# Design review: a minibinder against the ribosomal silencing factor RsfS

The binder covers a mostly greasy face of the target, where aromatic and aliphatic side chains from strands and helices sit side by side, with charged residues along one edge. The target is RsfS from *Thermovirga*; proteins of this family bind the large ribosomal subunit and hinder its joining with the small one. The binder is a helical minibinder of 94 residues.

Every structure and every effect reported here was computed, the effects from a prediction model's scoring of the interface; none was measured. Each mutant was built on the best design so far, and its edits were carried forward only if it was predicted to bind better.

Target sequence: MSITENSEVSRIVSTLIDKQGEDLVVIDLSSKSYLADFFVLATANSDVHKDTLVEYTKDLLEEMGMTYRVEGESTSNWVLIDAGIIVVHIFSRQGRDFYRLENLWSSCPIHHFSDPV

Starting binder sequence: SEEEEEEIKELIEELRGLLREAKELIKKRRKPPSKLLEILILFAEAIIGAYEKGDEEEYTKEEIKEKLSSAISEIEEVIEEVKEEEEEEEEEEQ

Backbone model:
């Protein structure tokens, strides 16, 4: 079970939950795709919240010394932060429901994290 | 109806045109390649594949048209953003 033992993934998930990200999911693609080892999925509840989650993710990646590239930063529904073996997806609610990226990799291990109470 | 089926085929051809455009943008990529576009292509191909296998039992034709129209709209936005991001990268290199 490497997902919950990867300290970078765990820190990203914890930060997103702490910043009120919704529907936190990690997909372990390490045996199925060269795109990444892990996808981290989060949902924002407004455009401002989406931008905030993106900025906190960028700050954390920099703190961890990871190189990254942001794609789609000005799109309405889907921002992708490419940190190499970890890719973080920040969706609007509409984007999360529309793309349902989990379905493309439904044969991979998928871990769901609790929403903040 | 046959007219509804023709409308769906036209939407699929429009979506295929967008996929060709996305694939051309990937070919023009500097390193690293756009993962956003790669995943977008996989997503759109899954939509087309589900329709072409005749999986109409799960969806009405109206639902299929709406999903295709939404996919076209989303993919157009993403392609435009990637083009803008590429232009910004070129300006920063100068």
């Amino acid at each position: 079970m490497s997902i919950t033992e990867n300290s970078e993934v765990s820190r990203i998930v914890s930060t997103l939950i702490d910043k009120q990200g919704e529907d936190l999911v990690v997909i372990d693609l390490s045996s199925k795709s060269y795109l990444a080892d892990f996808f981290v999925l989060a949902t924002a509840n407004s455009d401002v919240h989406k931008d905030t989650l993106v900025e906190y993710t960028k700050d954390l990646l920099e703190e961890m010394g990871m190189t990254y590239r942001v794609e789609g930063e000005s799109t309405s529904n889907w921002v992708l932060i490419d940190a190499g073996i970890i890719v973080v997806h920040i969706f609007s609610r509409q984007g999360r429901d529309f793309y349902r990226l989990e379905n493309l990799w439904s044969s991979c291990p998928i871990h769901h994290f609790s929403d903040p109470v | 109806s046959e007219e509804e089926e023709e409308e769906i085929k036209e939407l699929i051809e429009e979506l295929r045109g967008l996929l060709r455009e996305a694939k051309e943008l990937i070919k023009k990529r500097r390193k690293p390649p756009s993962k956003l576009l790669e995943i977008l292509i996989l997503f759109a191909e899954a939509i087309i594949g589900a329709y072409e296998k005749g999986d109409e039992e799960e969806y009405t034709k109206e639902e299929i048209k709406e999903k295709l129209s939404s996919a076209i709209s989303e993919i157009e936005e993403v392609i435009e953003e990637v083009k803008e991001e590429e232009e910004e990268e070129e300006e920063e290199e100068q």

On the target, F39, W78, L80, Y99, L101, L104 and W105 formed the greasy part of the site, while R69, E71 and D82 supplied charge. The binder's second helix did most of the packing: L36, I39, L40 and F43 lay against the greasy part, and K35 made a salt bridge with the target's D82. Its third helix added E74, which hydrogen-bonded to the target's N77 and Y99.

## R to K at position 30

Judged against the best design so far, R to K at position 30 was predicted to confer no real change in binding. This loop residue had no steady contact with the target before or after. The edit also kept the positive charge, so a flat result is unsurprising.

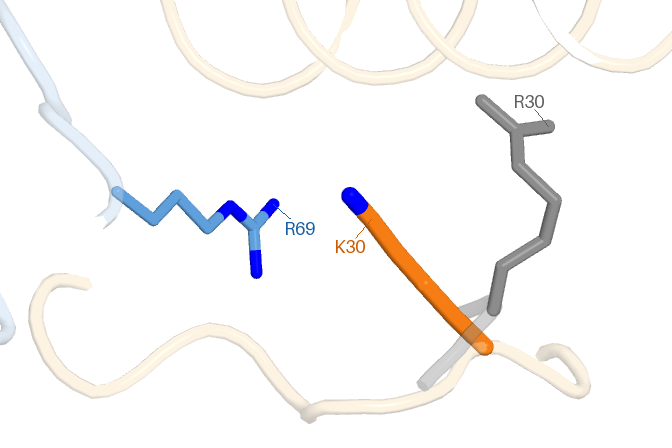
Close-up of R to K at position 30, with the old side chain in gray, the new one in orange and the target's R69 in blue. Throughout, dashed lines are the polar contacts of just the one model drawn; the text follows the consensus of the predictions, so the two can differ.

## K to L at position 35, E to P at 38, L to S at 40, A to K at 46

Relative to the best design so far, this mutant was predicted to weaken the association greatly. K35 had bonded to the target's D82 and to the backbone of its L35 and G84; L35 kept only packing and its own backbone bond to E71. S40 barely reached W78, and P38 lost its packing on L35. K46 gained a bond to the backbone of N103. Losing charge at 35 and greasy bulk at 40 probably hurt, but the edits came together.

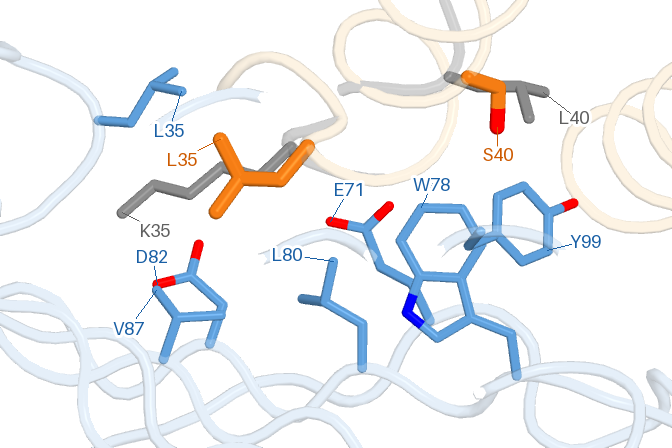
Close-up of K to L at position 35 and L to S at 40, with the target's L35, D82, W78 and Y99 among the residues drawn.

## I to V at position 39

When I to V went into the binder at position 39, predicted affinity for the target rose. I39 had packed on the target's L35, F39, W78, L101 and W105; V39 kept all but L35. The contacts show only losses, so they don't explain the gain. A smaller side chain may simply sit more comfortably here. V39 was carried forward.

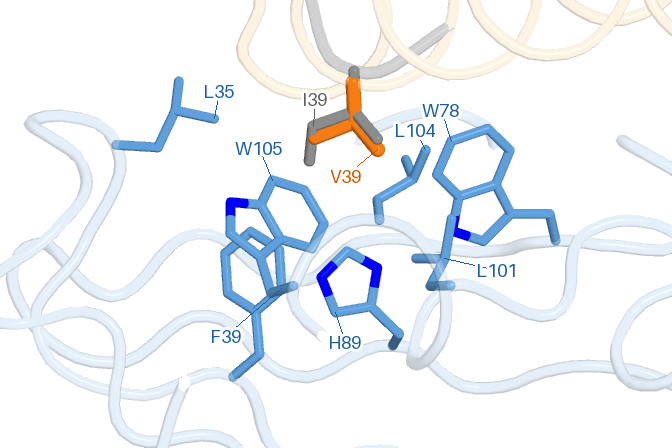
Close-up of I to V at position 39, with the target's L35, F39, W78, L101 and W105 among the residues drawn.

## L to I at position 42, A to Y at 46, S to G at 70, E to H at 74

Judged against the best design so far, this mutant was predicted to confer improved binding. I42 added packing on the target's L104 to that on W105. Y46 packed on N103 and L104, where A46 had hardly touched anything. H74 gave up E74's contacts with N77 and F98, but kept the hydrogen bond to Y99 and packed on W78. G70 made little contact. The larger, aromatic Y46 plausibly helped, though no edit can be credited alone. All four were carried forward.

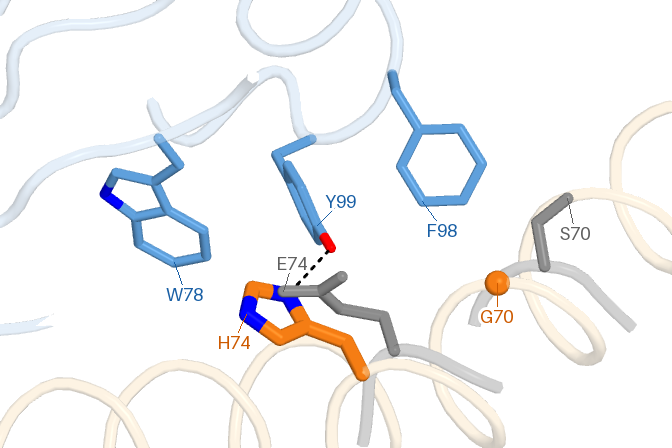
Close-up of E to H at position 74 and S to G at 70, with the old binder laid onto the new pose and the target's W78, F98 and Y99 drawn.

## P to D at position 32, S to Y at 34, F to L at 43, K to V at 67

Relative to the best design so far, this mutant was predicted to weaken the association greatly. D32 lost the backbone bond to the target's R69, Y34 lost the hydrogen bond to E71, and V67 lost the bond to the backbone of F98. L43 no longer packed on F98. Valine and leucine cannot replace a hydrogen-bonding lysine or an aromatic ring, a likely part of the loss; the shares remain unknown.

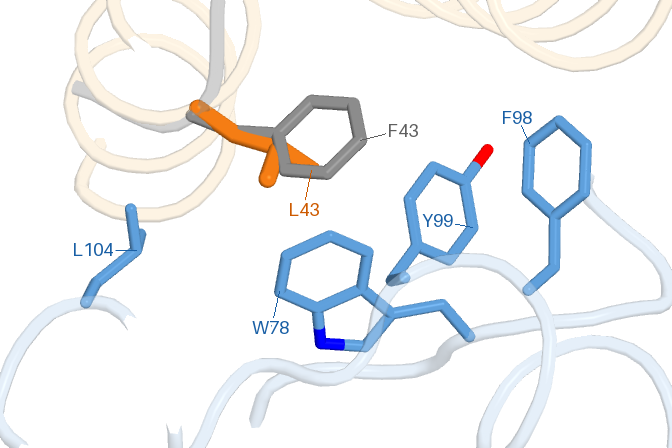
Close-up of F to L at position 43, with the target's W78, F98, Y99 and L104 drawn.

## A to G at position 71

When A to G went into the binder at position 71, predicted affinity for the target held about level. Both residues barely met the target's F98, so the removal of one small methyl group probably mattered little. E58 gained a hydrogen bond to N103, without visible benefit.

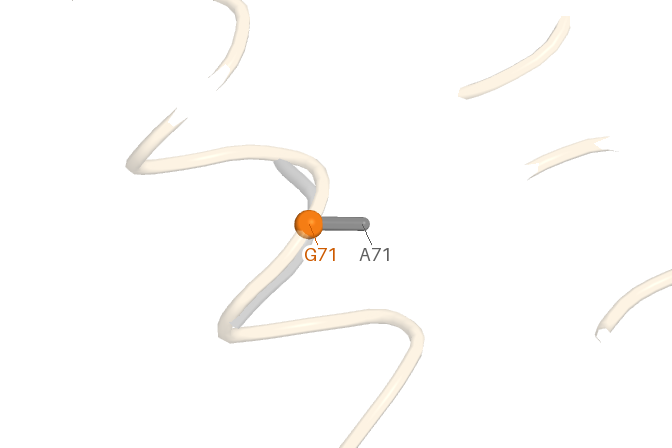
Close-up of A to G at position 71, where no target residue is close enough to be drawn.

## L to K at position 40

Judged against the best design so far, L to K at position 40 was predicted to confer diminished binding. L40 had packed on the target's W78 and Y99; K40 kept only W78. A charged side chain probably suits this greasy patch less well than leucine. As a single edit, this isolates the position.

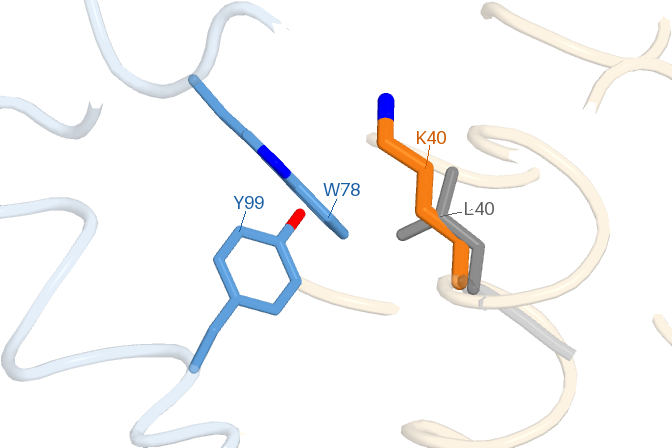
Close-up of L to K at position 40, with the target's W78 and Y99 drawn.

## F to M at position 43

Relative to the best design so far, F to M at position 43 was predicted to weaken the association greatly. M43 still packed on the target's Y99 and L104 but lost F98, and the neighboring L40 lost Y99. Methionine is greasy but not aromatic, so the missing ring is a plausible cause. With nothing else changed, the loss belongs to this edit.

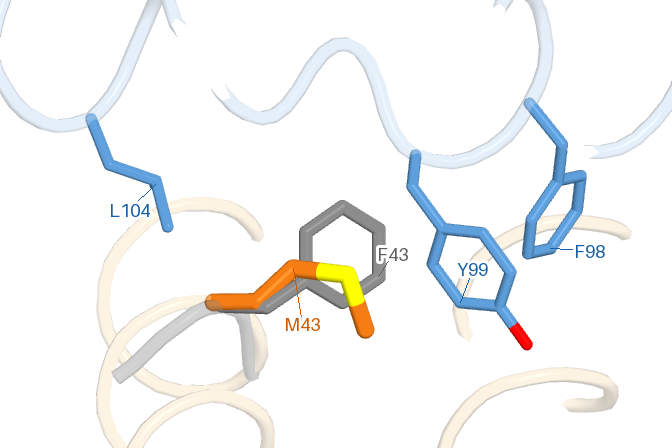
Close-up of F to M at position 43, with the target's F98, Y99 and L104 drawn.

## L to I at position 36, F to L at 43, E to Q at 58, A to S at 71

When these four edits went into the binder, predicted affinity for the target fell greatly. I36 kept every contact of L36: the backbone bond to the target's E71 and the packing on E71, W78 and L80. L43 lost F98, as the other non-aromatic replacements there had. That loss is the likelier cause, though the mutant doesn't prove it. Q58 and S71 had little contact to lose.

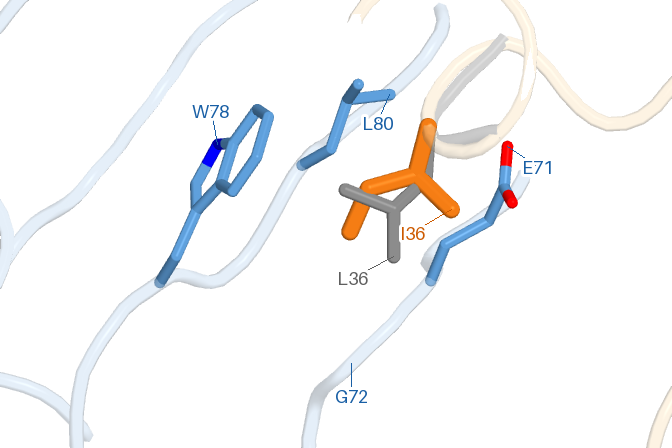
Close-up of L to I at position 36, with the target's E71, G72, W78 and L80 drawn.

## L to F at position 36, I to L at 42, F to Y at 43, Y to T at 46

Judged against the best design so far, this mutant was predicted to confer greatly diminished binding. F36 kept its packing but lost the backbone bond to the target's E71. L42 moved from L104 and W105 to L35, Y43 lost F98, and the smaller T46 lost N103. Tyrosine keeps the ring but adds a polar hydroxyl, which may suit this greasy spot poorly. The four effects can't be separated.

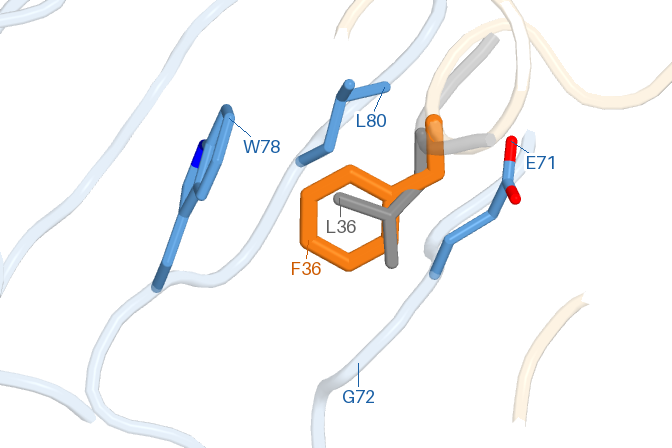
Close-up of L to F at position 36, with the target's E71, G72, W78 and L80 drawn.

## I to V at position 42, F to A at 43, Y to H at 46, E to P at 58

Relative to the best design so far, this mutant was predicted to weaken the association greatly. A43 barely touched the target's Y99 and L104 and lost F98 entirely. V42 lost L104, H46 lost N103, and K35 lost its salt bridge with D82. Shrinking the side chain at 43 probably cost much of the packing, but it was not tested alone.

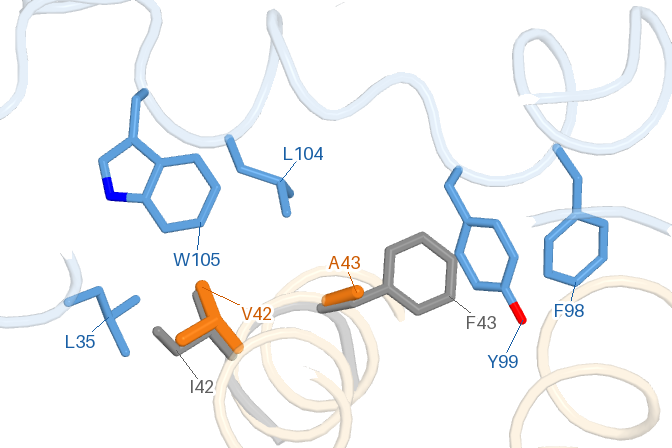
Close-up of I to V at position 42 and F to A at 43, with the target's L35, F98, Y99, L104 and W105 drawn.

## L to A at position 36, V to M at 39, I to F at 42, A to M at 71

When these four edits went into the binder, predicted affinity for the target fell greatly. A36 lost its packing on the target's W78 and L80, and F42 lost W105. M39 gained H89 and W105, while M71 gained F98. More contacts at those two positions did not rescue the mutant; the small A36 may have left too little greasy bulk.

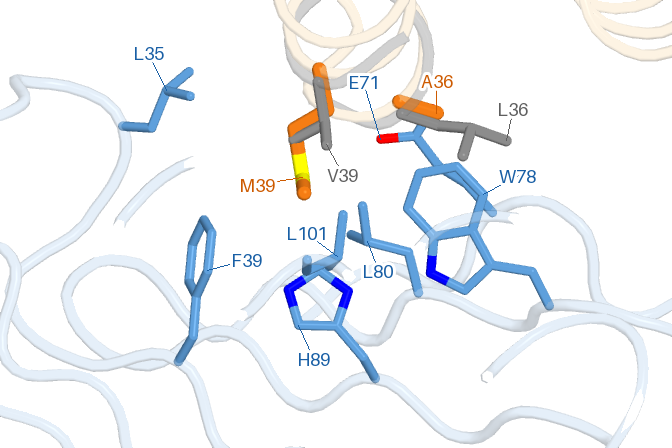
Close-up of V to M at position 39 and L to A at 36, with the target's F39, W78, L80 and H89 among the residues drawn.

## K to S at position 35, L to F at 36, E to R at 38, Y to L at 46

Judged against the best design so far, this mutant was predicted to confer greatly diminished binding. S35 kept a hydrogen bond to the target's D82 but, being uncharged, lost the salt bridge. R38 lost the bond to Y34, and L46 lost N103. F36 kept L36's contacts. The whole pose also shifted, so no single cause stands out.

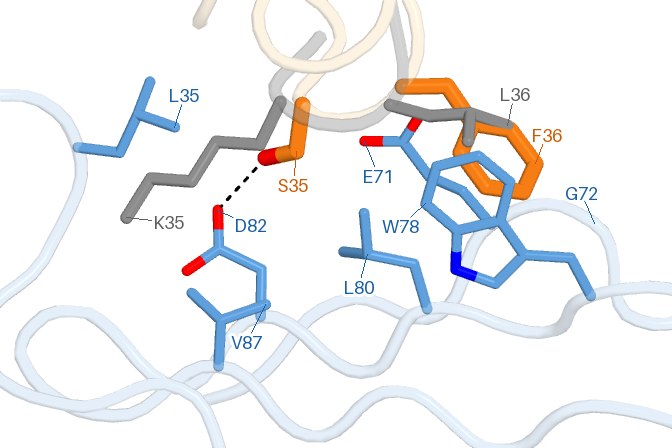
Close-up of K to S at position 35 and L to F at 36, with the target's L35, E71, W78, L80 and D82 among the residues drawn.

## R to M at position 29, P to A at 32, E to K at 58, A to G at 71

Relative to the best design so far, this mutant was predicted to leave the association about the same. A32 kept the backbone bond to the target's R69, and the other three positions had little or no contact to lose. That probably explains the level result.

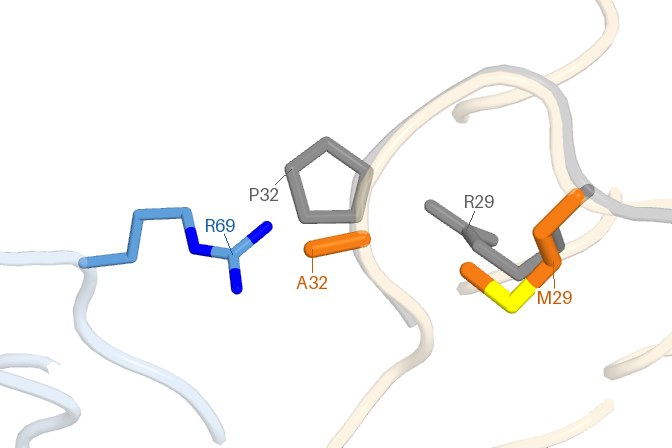
Close-up of P to A at position 32 and R to M at 29, with the target's R69 drawn.

## R to Q at position 29, S to E at 34, L to I at 40, K to M at 67

When these four edits went into the binder, predicted affinity for the target fell greatly. E34 swapped a hydrogen bond to the target's E71 for a clash of like charges. I40 lost W78 and Y99, and M67 lost its bond to the backbone of F98. The repulsion at 34 is a plausible contributor, but not an isolated one.

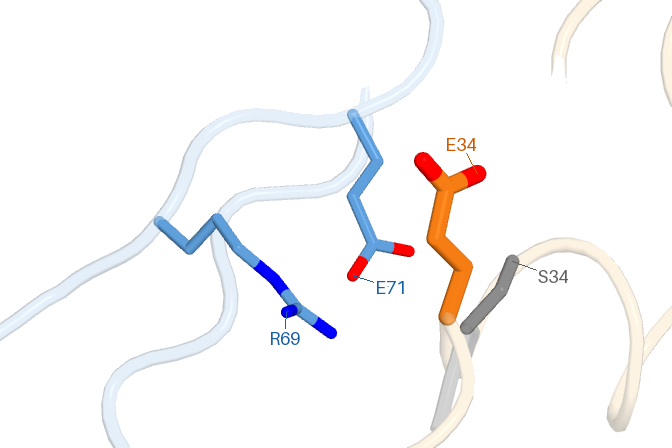
Close-up of S to E at position 34, with the target's R69 and E71 drawn.

## S to A at position 69

Judged against the best design so far, S to A at position 69 was predicted to confer no real change in binding. Neither side chain had a steady contact with the target, so there was probably little to gain or lose.

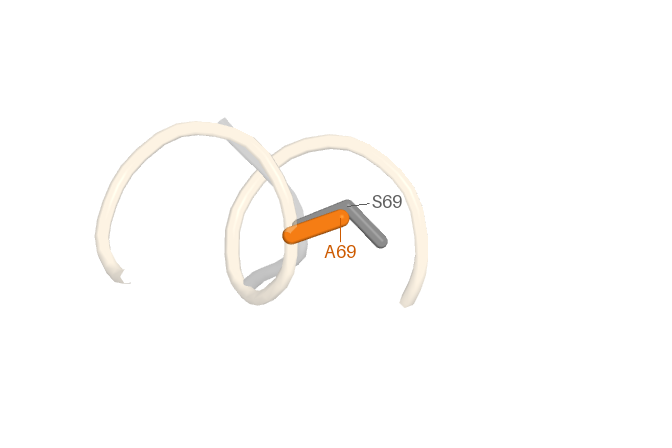
Close-up of S to A at position 69, where no target residue is close enough to be drawn.

## L to P at position 36

Relative to the best design so far, L to P at position 36 was predicted to weaken the association. P36 lost W78 and the backbone bond to the target's E71; S34 and K35 lost their bonds to E71 too. Proline fits poorly within helices, which may explain the damage. New contacts with R100, including a salt bridge from E63, did not make up for it.

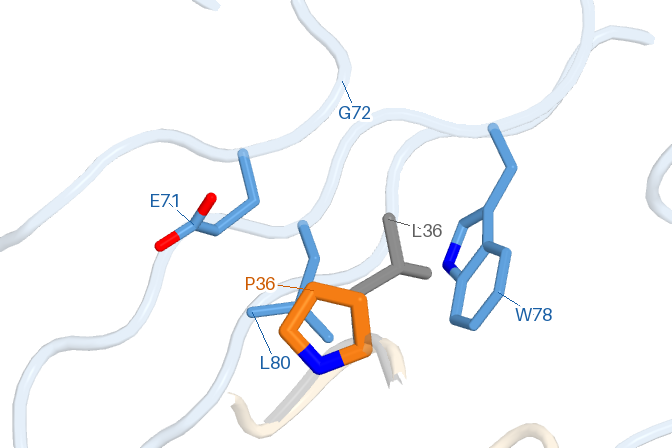
Close-up of L to P at position 36, with the target's E71, G72, W78 and L80 drawn.

## K to R at position 35, L to M at 36, E to F at 38, L to R at 40

When these four edits went into the binder, predicted affinity for the target fell. R35 kept all of K35's contacts and added V87, and M36 kept those of L36. F38 lost the hydrogen bond to the target's Y34, and R40 lost Y99. Charge at 40 is a likely contributor, given the earlier lysine, but the edits were not separated.

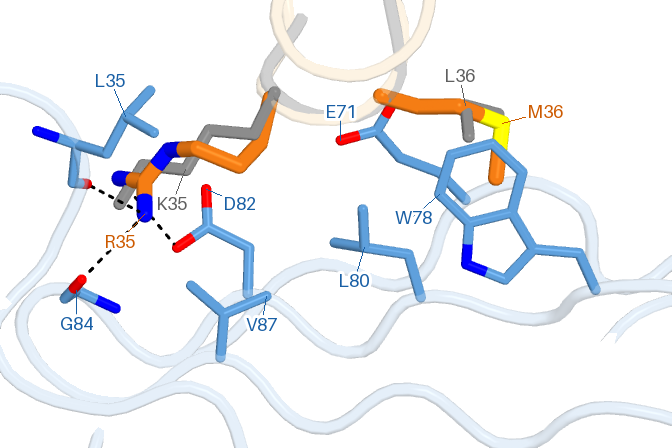
Close-up of K to R at position 35 and L to M at 36, with the target's E71, W78, L80, D82 and V87 among the residues drawn.

## The overall best design

The best design overall carried V39, I42, Y46, G70 and H74, and was predicted to bind better than the start.

Final binder sequence: SEEEEEEIKELIEELRGLLREAKELIKKRRKPPSKLLEVLIIFAEYIIGAYEKGDEEEYTKEEIKEKLSGAISHIEEVIEEVKEEEEEEEEEEQ

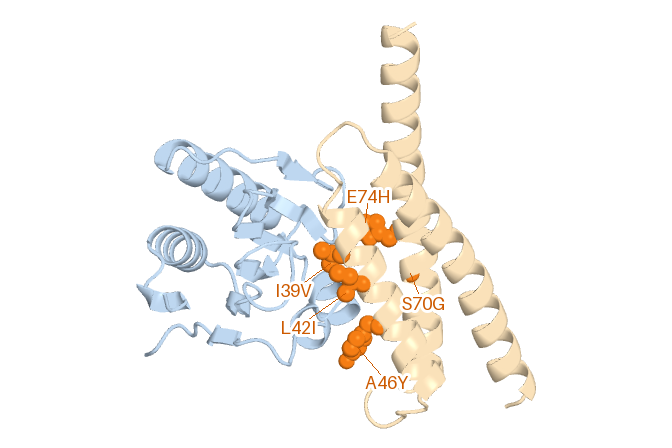
The whole final complex, with the target in pale blue, the binder in pale orange and the side chains that differ from the start as orange spheres.

## What this target wants from a binder

The predictions favor a greasy second helix with an aromatic anchor. F43 is the clearest requirement: methionine alone was costly, and every replacement tried there lost the target's F98. Position 40 favors leucine over lysine beside W78 and Y99; serine, isoleucine and arginine also appeared only in weaker mutants. Position 39 favors valine over isoleucine, so more bulk is not automatically better.

Position 36 favors leucine and disfavors proline. Other replacements there came only in weaker groups, some with their contacts intact, so their own effects are uncertain. I42, Y46 and H74 belong to a favorable set, but their separate worth is unknown.

At the polar edge, the predictions favor keeping K35 near D82, S34 near E71, E38 near Y34 and K67 near the backbone of F98, though none was tested alone. Avoid adding negative charge beside E71. Positions 30 and 69, and glycine at 71, look tolerant; P32 to A also passed without loss in a group, with its backbone bond to R69 intact.